Mutating a minibinder against a RelE/ParE family toxin

The target is a type II toxin-antitoxin system RelE/ParE family toxin from Bacteroidota.

Target sequence: MKREVVITPLAFYEIENLFEFLVLKWNHKVKTKFSNKLNDIINLIADDPEMFPVSNKSRRIRKCVISKQSILFYKFNDKHIVILSLFDTRQDPNKINKIK

Starting binder: MRKSKEEERREVKEALRRFKRARREGTPEEQREALMRLQEVVPYYISYKPLKSLTKEEKVELMIRHIEKLAQ

Here is the predicted structure of the unmutated complex.
């Protein structure tokens, strides 16, 4: 039985902000392409949650690079994949400290 | 220190009220701070359903309703 995918309030808001940014800076096609890629990665995580490396700041938190500028942070247990945050990586991996 | 369920519900309601105020009247930074507080007090995670036809505001309203239901 596959794990259920759940999301924190912070991750939800950050994802919706990024979608809005992509539409405003580019267009709906760019946002849709990113959204599809995000969904594909979440499905990969659900199939094999250990596929992506553990973050050095927390042994339970893993990170997946989605694009040049976006990293998805997640954790998992027997029942859930928990989407913790989505960050723009152009600045600094140390933004990981914002993850609960 | 142990919190009663009633105290936990009060904290969720207050954090949600703060977030709603920040959305209406606050800066983006104030909204983020209110969300971080809300995340601290929400007792469990939220299922996200991709609703392609909804605006950001409509999706945020669905999140708020979900959290309100949890605080009942």
């Amino acid at each position: 039985m596959k794990r259920e995918v759940v999301i924190t309030p912070l991750a939800f808001y950050e994802i919706e902000n990024l979608f809005e940014f992509l539409v405003l800076k580019w267009n709906h096609k760019v946002k849709t392409k990113f959204s599809n890629k995000l969904n594909d990665i979440i499905n990969l995580i659900a199939d094999d949650p250990e596929m992506f490396p553990v973050s050095n700041k927390s042994r339970r938190i893993r990170k997946c690079v989605i694009s040049k500028q976006s990293i998805l942070f997640y954790k998992f247990n027997d029942k859930h994949i928990v989407i913790l945050s989505l960050f723009d990586t152009r600045q600094d991996p140390n933004k990981i400290n914002k993850i609960k | 220190m142990r919190k009663s369920k009633e105290e936990e519900r009060r904290e969720v309601k207050e954090a949600l009220r703060r977030f709603k105020r920040a959305r209406r009247e606050g800066t983006p930074e104030e909204q983020r701070e209110a969300l971080m507080r809300l995340q601290e007090v929400v007792p469990y995670y939220i299922s996200y359903k991709p609703l392609k036809s909804l605006t950001k505001e409509e999706k945020v309203e669905l999140m708020i309703r979900h959290i309100e239901k949890l605080a009942q």

Every structure and every verdict on binding here comes from prediction, not measurement.

Step 1 applies p.Gln31Tyr and p.Tyr45Lys to the starting binder. Gln31 hydrogen-bonds to target Tyr13, and Tyr45, in a loop, rests against target Val6, Thr8 and Val82. The variant is a poorer predicted binder, so the start remains the running best. No reliable pose emerges. Lysine may cover the valines less well than a ring does, but either mutation could be responsible.

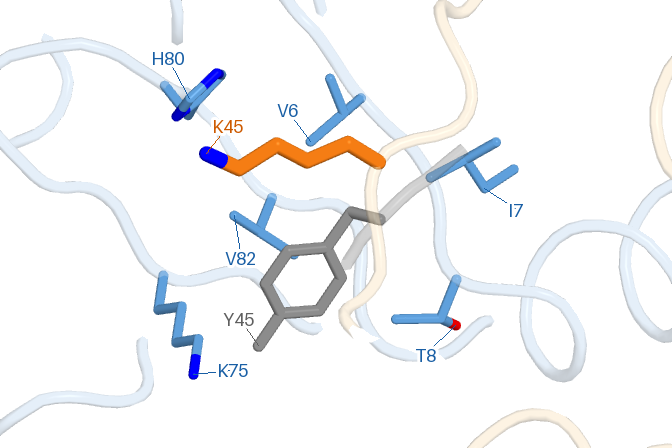
The p.Tyr45Lys site near target Val6, Thr8 and Val82, with the old side chain in gray, the new one in orange and target residues in blue. Each close-up shows one of several predicted models, with close polar atoms joined by dashes; the text follows the consensus of the predictions, so the two can differ.

Step 2 combines p.Pro28Lys in helix 2 with p.Leu54Met in a loop. Neither original residue touches the target consistently. The result is a predicted gain and becomes the running best. Lys28 only grazes target Asn17 and Gln91, and Met54 makes no lasting contact. Nearby packing shifts, with binder Met36 reaching target Leu10, but the contacts offer no clear explanation.

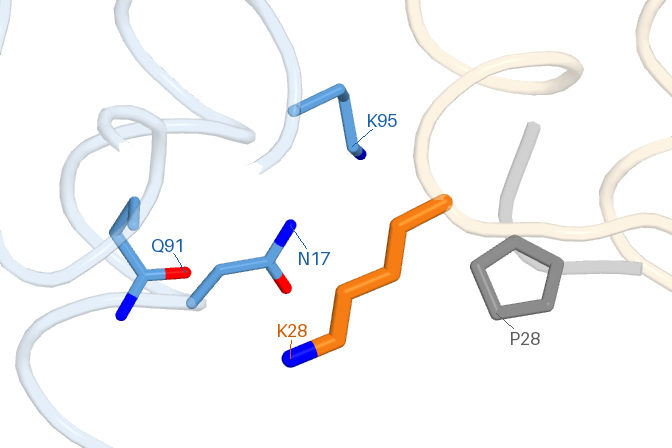
The p.Pro28Lys site with target Asn17, Gln91 and Lys95.

Step 3 changes helix 4 with p.Lys59Val and p.Met63Tyr. Lys59 lies against target Phe12 and forms a salt bridge with Glu16, while Met63 touches target Pro9. The pair scores far above the running best and is carried forward. Val59 keeps Phe12 without the salt bridge, Tyr63 keeps Pro9, and binder Ile46 moves from Phe12 to Pro9. Less flexible side chains may suit this nonpolar patch, though their individual shares are unknown.

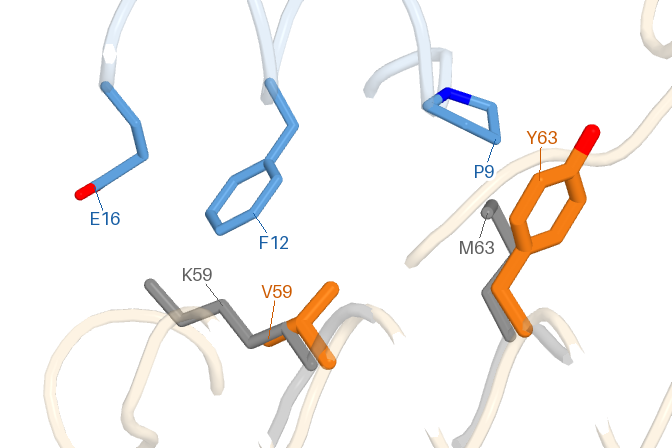
The p.Lys59Val and p.Met63Tyr sites with target Pro9, Phe12 and Glu16.

Step 4 is p.Tyr48Phe, in helix 3. Tyr48 makes a backbone hydrogen bond with target Val5, nestles against Val5, Ile7 and Ile42, and hydrogen-bonds to target Asn39. The mutation is computed to be unfavorable and is dropped. Phenylalanine preserves the backbone bond and packing but has no hydroxyl for Asn39, which may account for the cost in this setting.

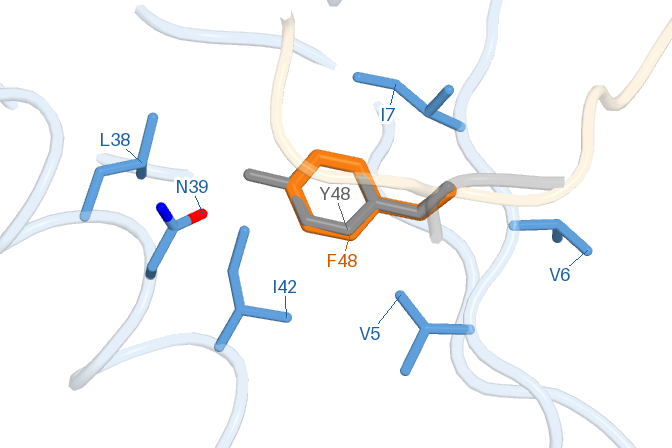
The p.Tyr48Phe site with target Val5, Ile7, Asn39 and Ile42.

Step 5 replaces the same tyrosine, with its nonpolar packing and Asn39 bond, through p.Tyr48Trp. This variant is inferior by the score, and tyrosine stays. The larger ring additionally reaches target Ile15 but misses the Asn39 bond. Extra nonpolar contact apparently does not ensure a better fit.

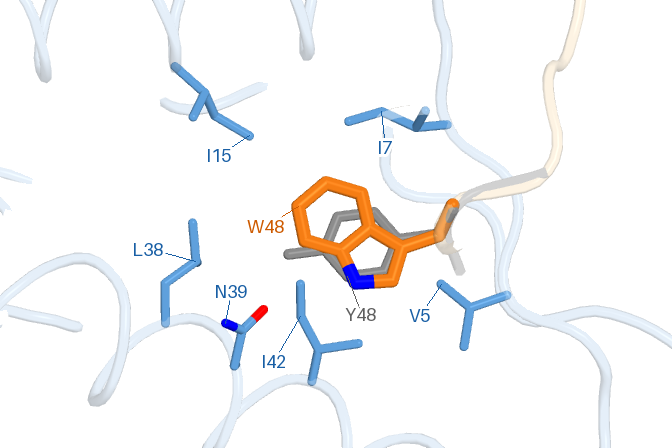
The p.Tyr48Trp site with target Val5, Ile7, Ile15, Asn39 and Ile42.

Step 6 makes p.Glu29Ala in helix 2, where the binder's glutamate sits near another negative charge, target Asp92. The score is essentially unchanged, and the running best stands. Ala29 has no stable contact. Any repulsion it removes is probably weak, as is common between charges exposed to water.

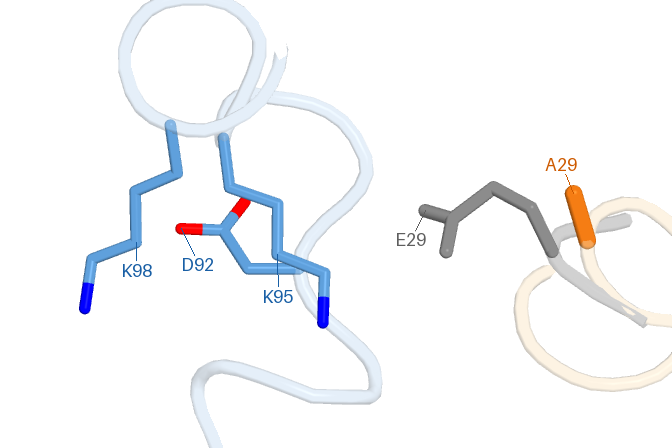
The p.Glu29Ala site with target Asp92, Lys95 and Lys98.

Step 7 pairs p.Arg32Gln with p.Ile46Lys. Arg32 leans on target Leu10 and forms a salt bridge with Glu14. Ile46 bonds backbone to backbone with target Ile7 and touches Pro9. A large predicted loss follows, and both are discarded. The complex cannot be modelled with confidence. Removing a charge pair and placing a charge beside nonpolar residues are both plausible causes.

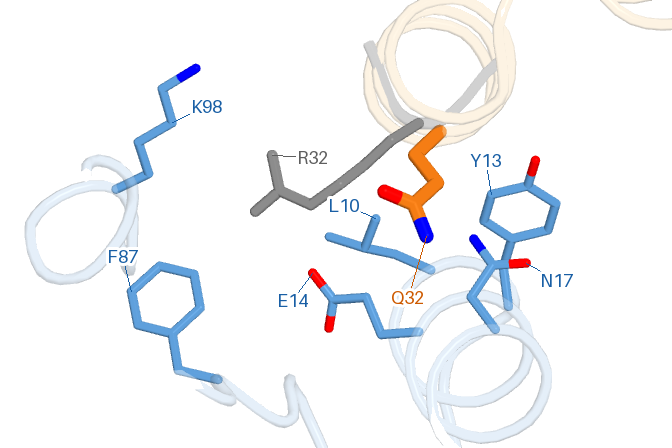
The p.Arg32Gln site, overlaid on the earlier design's pose, with target Leu10, Tyr13 and Glu14.

Step 8 brings together p.Ile46Gly, p.Tyr48Trp and p.Tyr63Met. Ile46 and Tyr63 both touch target Pro9, and Tyr48 lies among target Val5, Ile7, Asn39 and Ile42. The combination scores far below the running best and is set aside. Gly46 keeps the backbone bond to Ile7 but loses Pro9, and neighboring Tyr45 leaves target Val6 and Val82. Trp48 adds target Ile15 and Leu38 and here does bond to Asn39, while Met63 touches Pro9 and Phe12. Glycine may loosen the loop, but the other two mutations each resemble an earlier, lower-scoring choice.

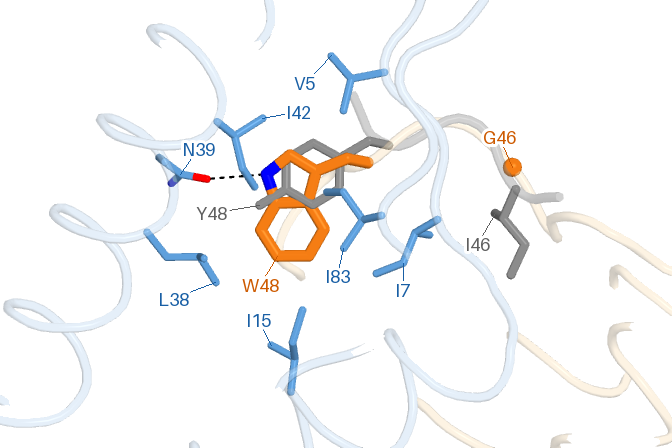
The p.Tyr48Trp and p.Ile46Gly sites with target Val5, Ile7, Ile15, Leu38, Asn39 and Ile42.

Step 9 is p.Leu51Ala, at a helix 3 residue that touches target Phe12. The variant is superior by the score and takes over as the running best. Alanine still meets Phe12. Binder Val59 now reaches target Pro9 as Ile46 leaves it, and binder Lys56 regains a hydrogen bond to target Asn17. The smaller side chain may let helix 4 settle more comfortably.

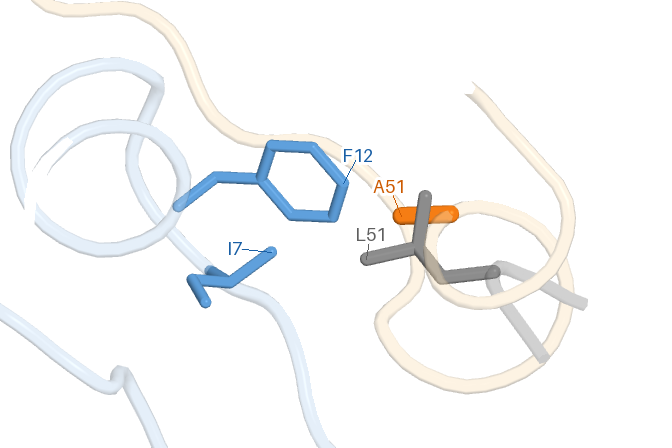
The p.Leu51Ala site with target Ile7 and Phe12.

Step 10 makes p.Tyr44Phe in the loop, where the tyrosine rests on target Pro9. Predicted binding holds level, and the mutation is not kept. Phe44 touches the same proline, suggesting that the hydroxyl contributes little here.

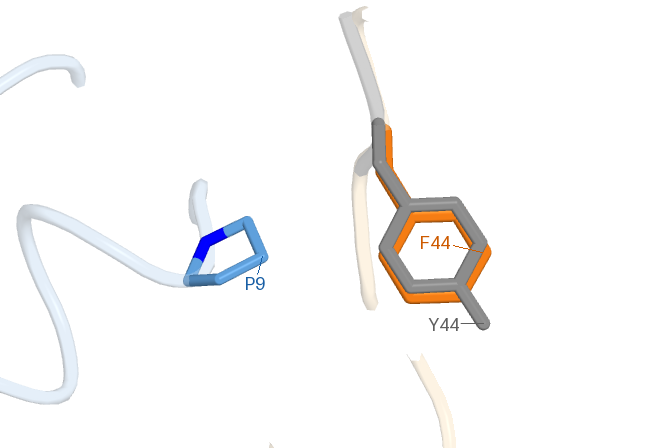
The p.Tyr44Phe site with target Pro9.

Step 11 introduces p.Gln31Ile, p.Ser47Pro and p.Lys52Gln. Gln31 both contacts and hydrogen-bonds to target Tyr13, Ser47 hydrogen-bonds to target Glu4, and Lys52 only brushes target Phe12 and Asn39. Together they give a better predicted binder, the new running best. Ile31 lies against Tyr13, Pro47 gives up the Glu4 bond, and Gln52 hydrogen-bonds to Asn39. Binder Tyr48 also reaches target Ile83. Nonpolar packing, a stiffer loop and the new bond could each help, and none is tested alone.

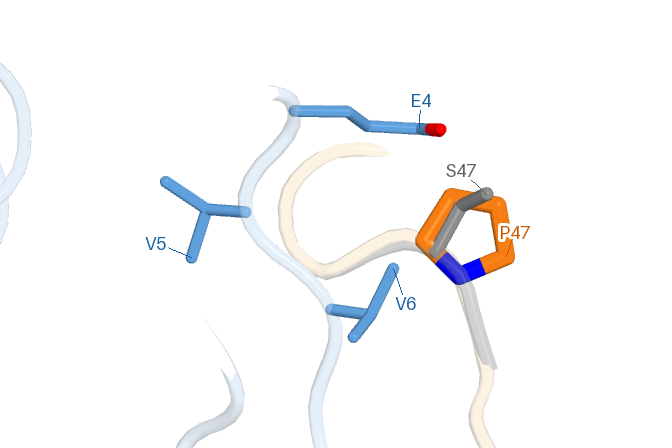
The p.Ser47Pro site with target Glu4, Val5 and Val6.

Step 12 combines p.Arg37Glu and p.Ile46Thr. Arg37, in helix 2, has no regular target partner, and Ile46 makes its backbone bond with target Ile7. The pair is computed to be unfavorable and is left behind. Thr46 retains that bond, Glu37 touches nothing consistently, and binder Glu40 gains a salt bridge with target Arg59. However, binder Tyr48, Ala51 and Gln52 lose target Ile83, Phe12 and Asn39, respectively. Isoleucine may help position helix 3, although the charge reversal could also matter.

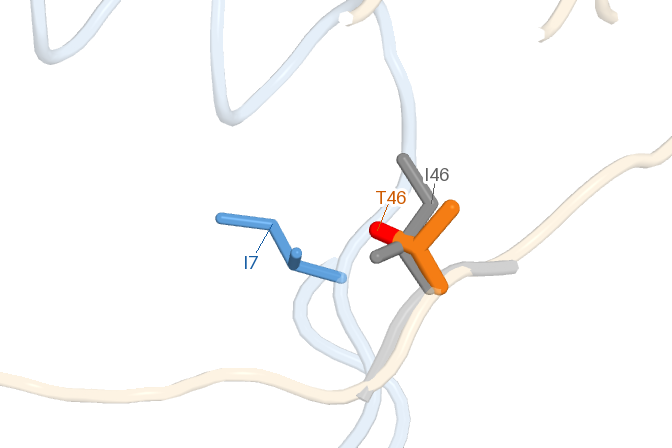
The p.Ile46Thr site with target Ile7.

Step 13 tests p.Gln39Asp with p.Tyr48Leu. Binder Gln39, in helix 2, touches target Pro9 and Leu10 and hydrogen-bonds to the Leu10 backbone. Tyr48 holds its nonpolar cluster and its bond to target Asn39. The variant scores about even with the running best, which stays. Asp39 keeps only the Leu10 packing. Leu48 keeps its backbone bond and Val5, Ile7 and Ile42, but loses Ile83 and Asn39, while binder Tyr45 gains a hydrogen bond to target Lys75. The Tyr48 hydroxyl thus seems dispensable in some settings, perhaps because Gln52 now serves Asn39 or because the two mutations offset each other.

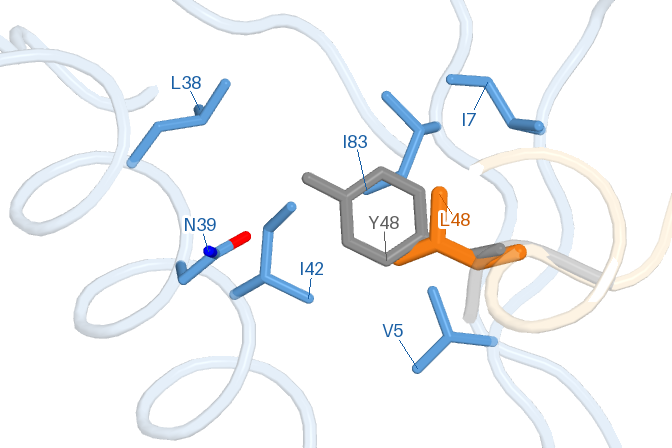
The p.Tyr48Leu site with target Val5, Ile7, Asn39, Ile42 and Ile83.

Step 14 is p.Met36Glu, at a helix 2 residue lying against target Leu10. There is no appreciable predicted gain or loss, so methionine remains. Glu36 also touches Leu10, probably through the carbon portion of its side chain.

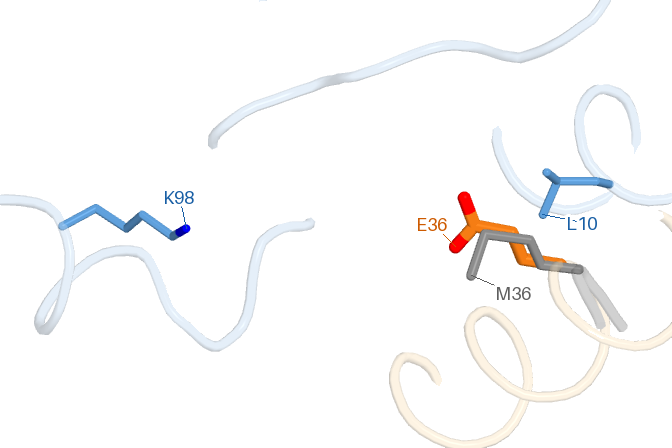
The p.Met36Glu site with target Leu10 and Lys98.

Step 15 joins p.Glu33Ile and p.Lys56Arg. Glu33 forms a salt bridge with target Lys98. Lys56 runs along target Phe12, Tyr13 and Glu16, hydrogen-bonds to Asn17 and pairs with Glu20. The pair is computed to be neutral and is not adopted. Ile33 loses the bridge, while Arg56 keeps everything except Phe12. Either positive side chain seems to serve at 56, and the Lys98 bridge appears to add little.

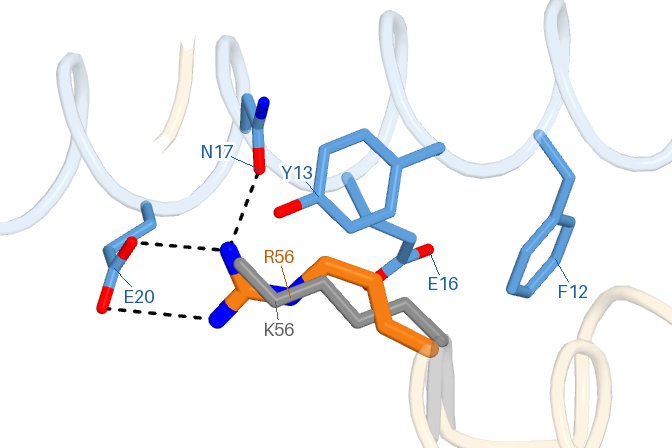
The p.Lys56Arg site with target Phe12, Tyr13, Glu16, Asn17 and Glu20.

Step 16 applies p.Gln39His, p.Ile46Leu and p.Leu62Ala. Gln39 touches target Pro9 and Leu10 and bonds to the latter's backbone, Ile46 bonds to target Ile7, and Leu62 in helix 4 has no persistent target contact. The variant is far inferior by the score and is rejected. His39 touches only target Thr8, Leu46 retains the backbone bond, and Ala62 stays clear of the target. Binder Arg32 also loses target Tyr13, and Lys56 loses Phe12. Since Asp39 was tolerated without the Leu10 bond, that loss alone is an unlikely explanation. Histidine's bulk, altered branching at 46 or weaker packing within the binder may contribute.

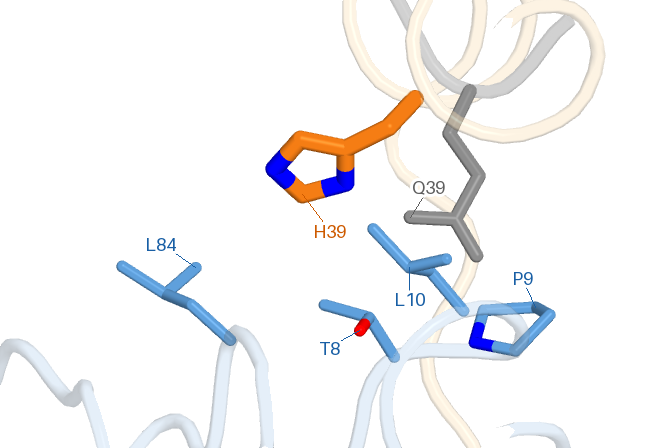
The p.Gln39His site with target Thr8, Pro9 and Leu10.

Step 17 combines p.Glu25Asp, at a helix 1 position without a steady target partner, with p.Tyr44Phe, whose tyrosine touches target Pro9. The score barely moves, and neither is kept. Asp25 remains out of contact and Phe44 stays on Pro9, so the interface is presumably little disturbed.

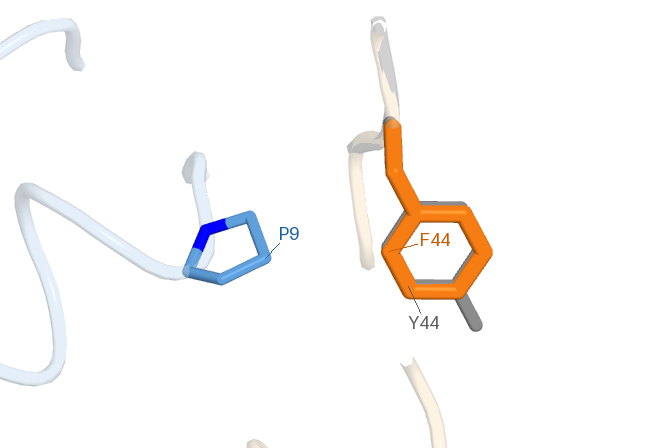
The p.Tyr44Phe site and target Pro9 in step 17.

Step 18 makes p.Met36Glu and p.Tyr44Phe together, where the original residues touch target Leu10 and Pro9, respectively. The variant ties with the running best in prediction and does not replace it. Both contacts survive, consistent with each mutation's behavior alone.

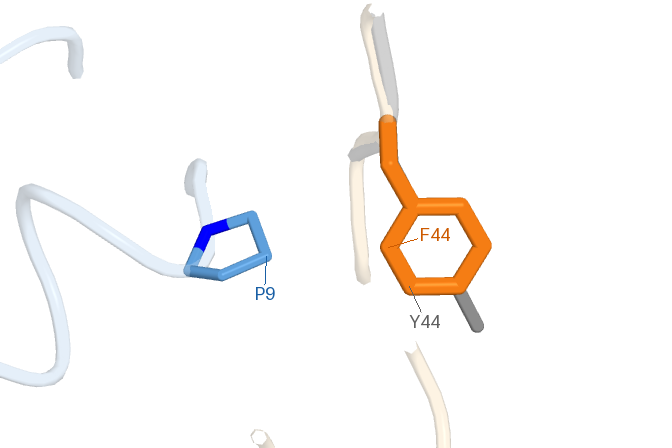
The p.Tyr44Phe site and target Pro9 in step 18.

Step 19 pairs p.Glu29Asp with p.Glu33Gln. Glu29 sits near target Asp92, and Glu33 forms the salt bridge with target Lys98. Predicted binding is about the same, and the running best stands. Neither replacement contacts the target consistently, again suggesting that these peripheral charges count for little.

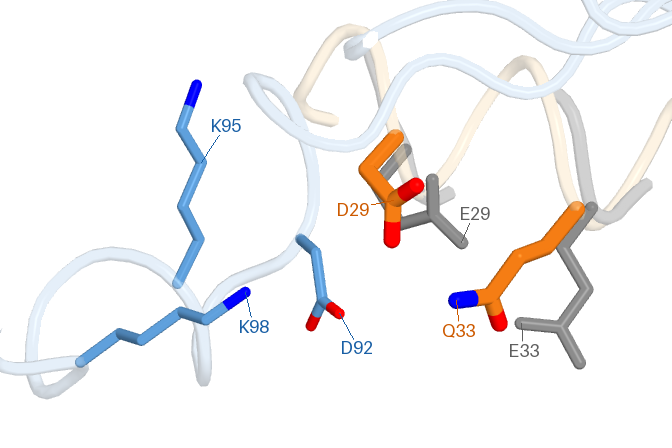
The p.Glu29Asp and p.Glu33Gln sites with target Asp92, Lys95 and Lys98.

The best design overall comes from step 11 and carries p.Pro28Lys, p.Gln31Ile, p.Ser47Pro, p.Leu51Ala, p.Lys52Gln, p.Leu54Met, p.Lys59Val and p.Met63Tyr. It scores far above the start, with a confidently predicted interface.

Final binder: MRKSKEEERREVKEALRRFKRARREGTKEEIREALMRLQEVVPYYIPYKPAQSMTKEEVVELYIRHIEKLAQ

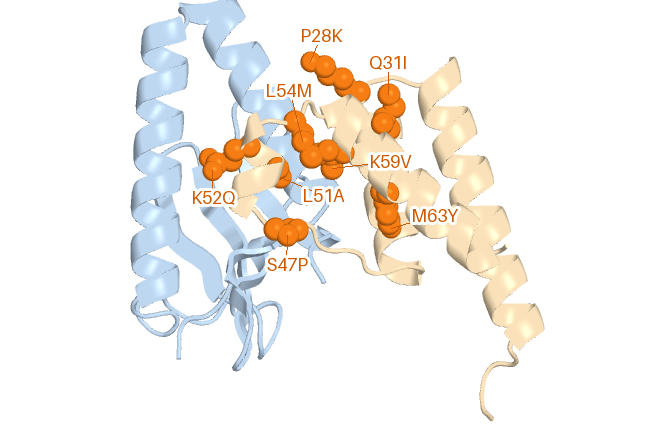
The whole final complex, with the target pale blue, the binder pale orange and side chains that differ from the start as orange spheres.

The predictions favor a binder that covers target Pro9, Leu10, Phe12 and Tyr13 with largely nonpolar side chains. Binder Ile31, Leu35, Val59 and Tyr63 provide this cover, with an aromatic ring at 44 and a small residue at 51. Only the benefit of Ala51 is shown in isolation.

Along the target's strand, they favor backbone hydrogen bonds from binder positions 46 and 48 to Ile7 and Val5, with Tyr45 over target Val6, Thr8 and Val82. Tyrosine at 48 is preferred to phenylalanine or tryptophan, although leucine is tolerated alongside Asp39. Isoleucine is the safest choice at 46, since every variant replacing it scores lower, albeit always with other mutations present.

Around this center, the favored design sets binder Arg32 against target Glu14, positive residues at 28 and 56 against Glu20, Gln39 against the Leu10 backbone, and Gln52 against target Asn39. The changes tried at binder positions 25, 29, 33 and 36 make little predicted difference. The predictions argue against lysine at 45 or 46, removing the charge at 32, and histidine at 39, though each warning rests on combined mutations.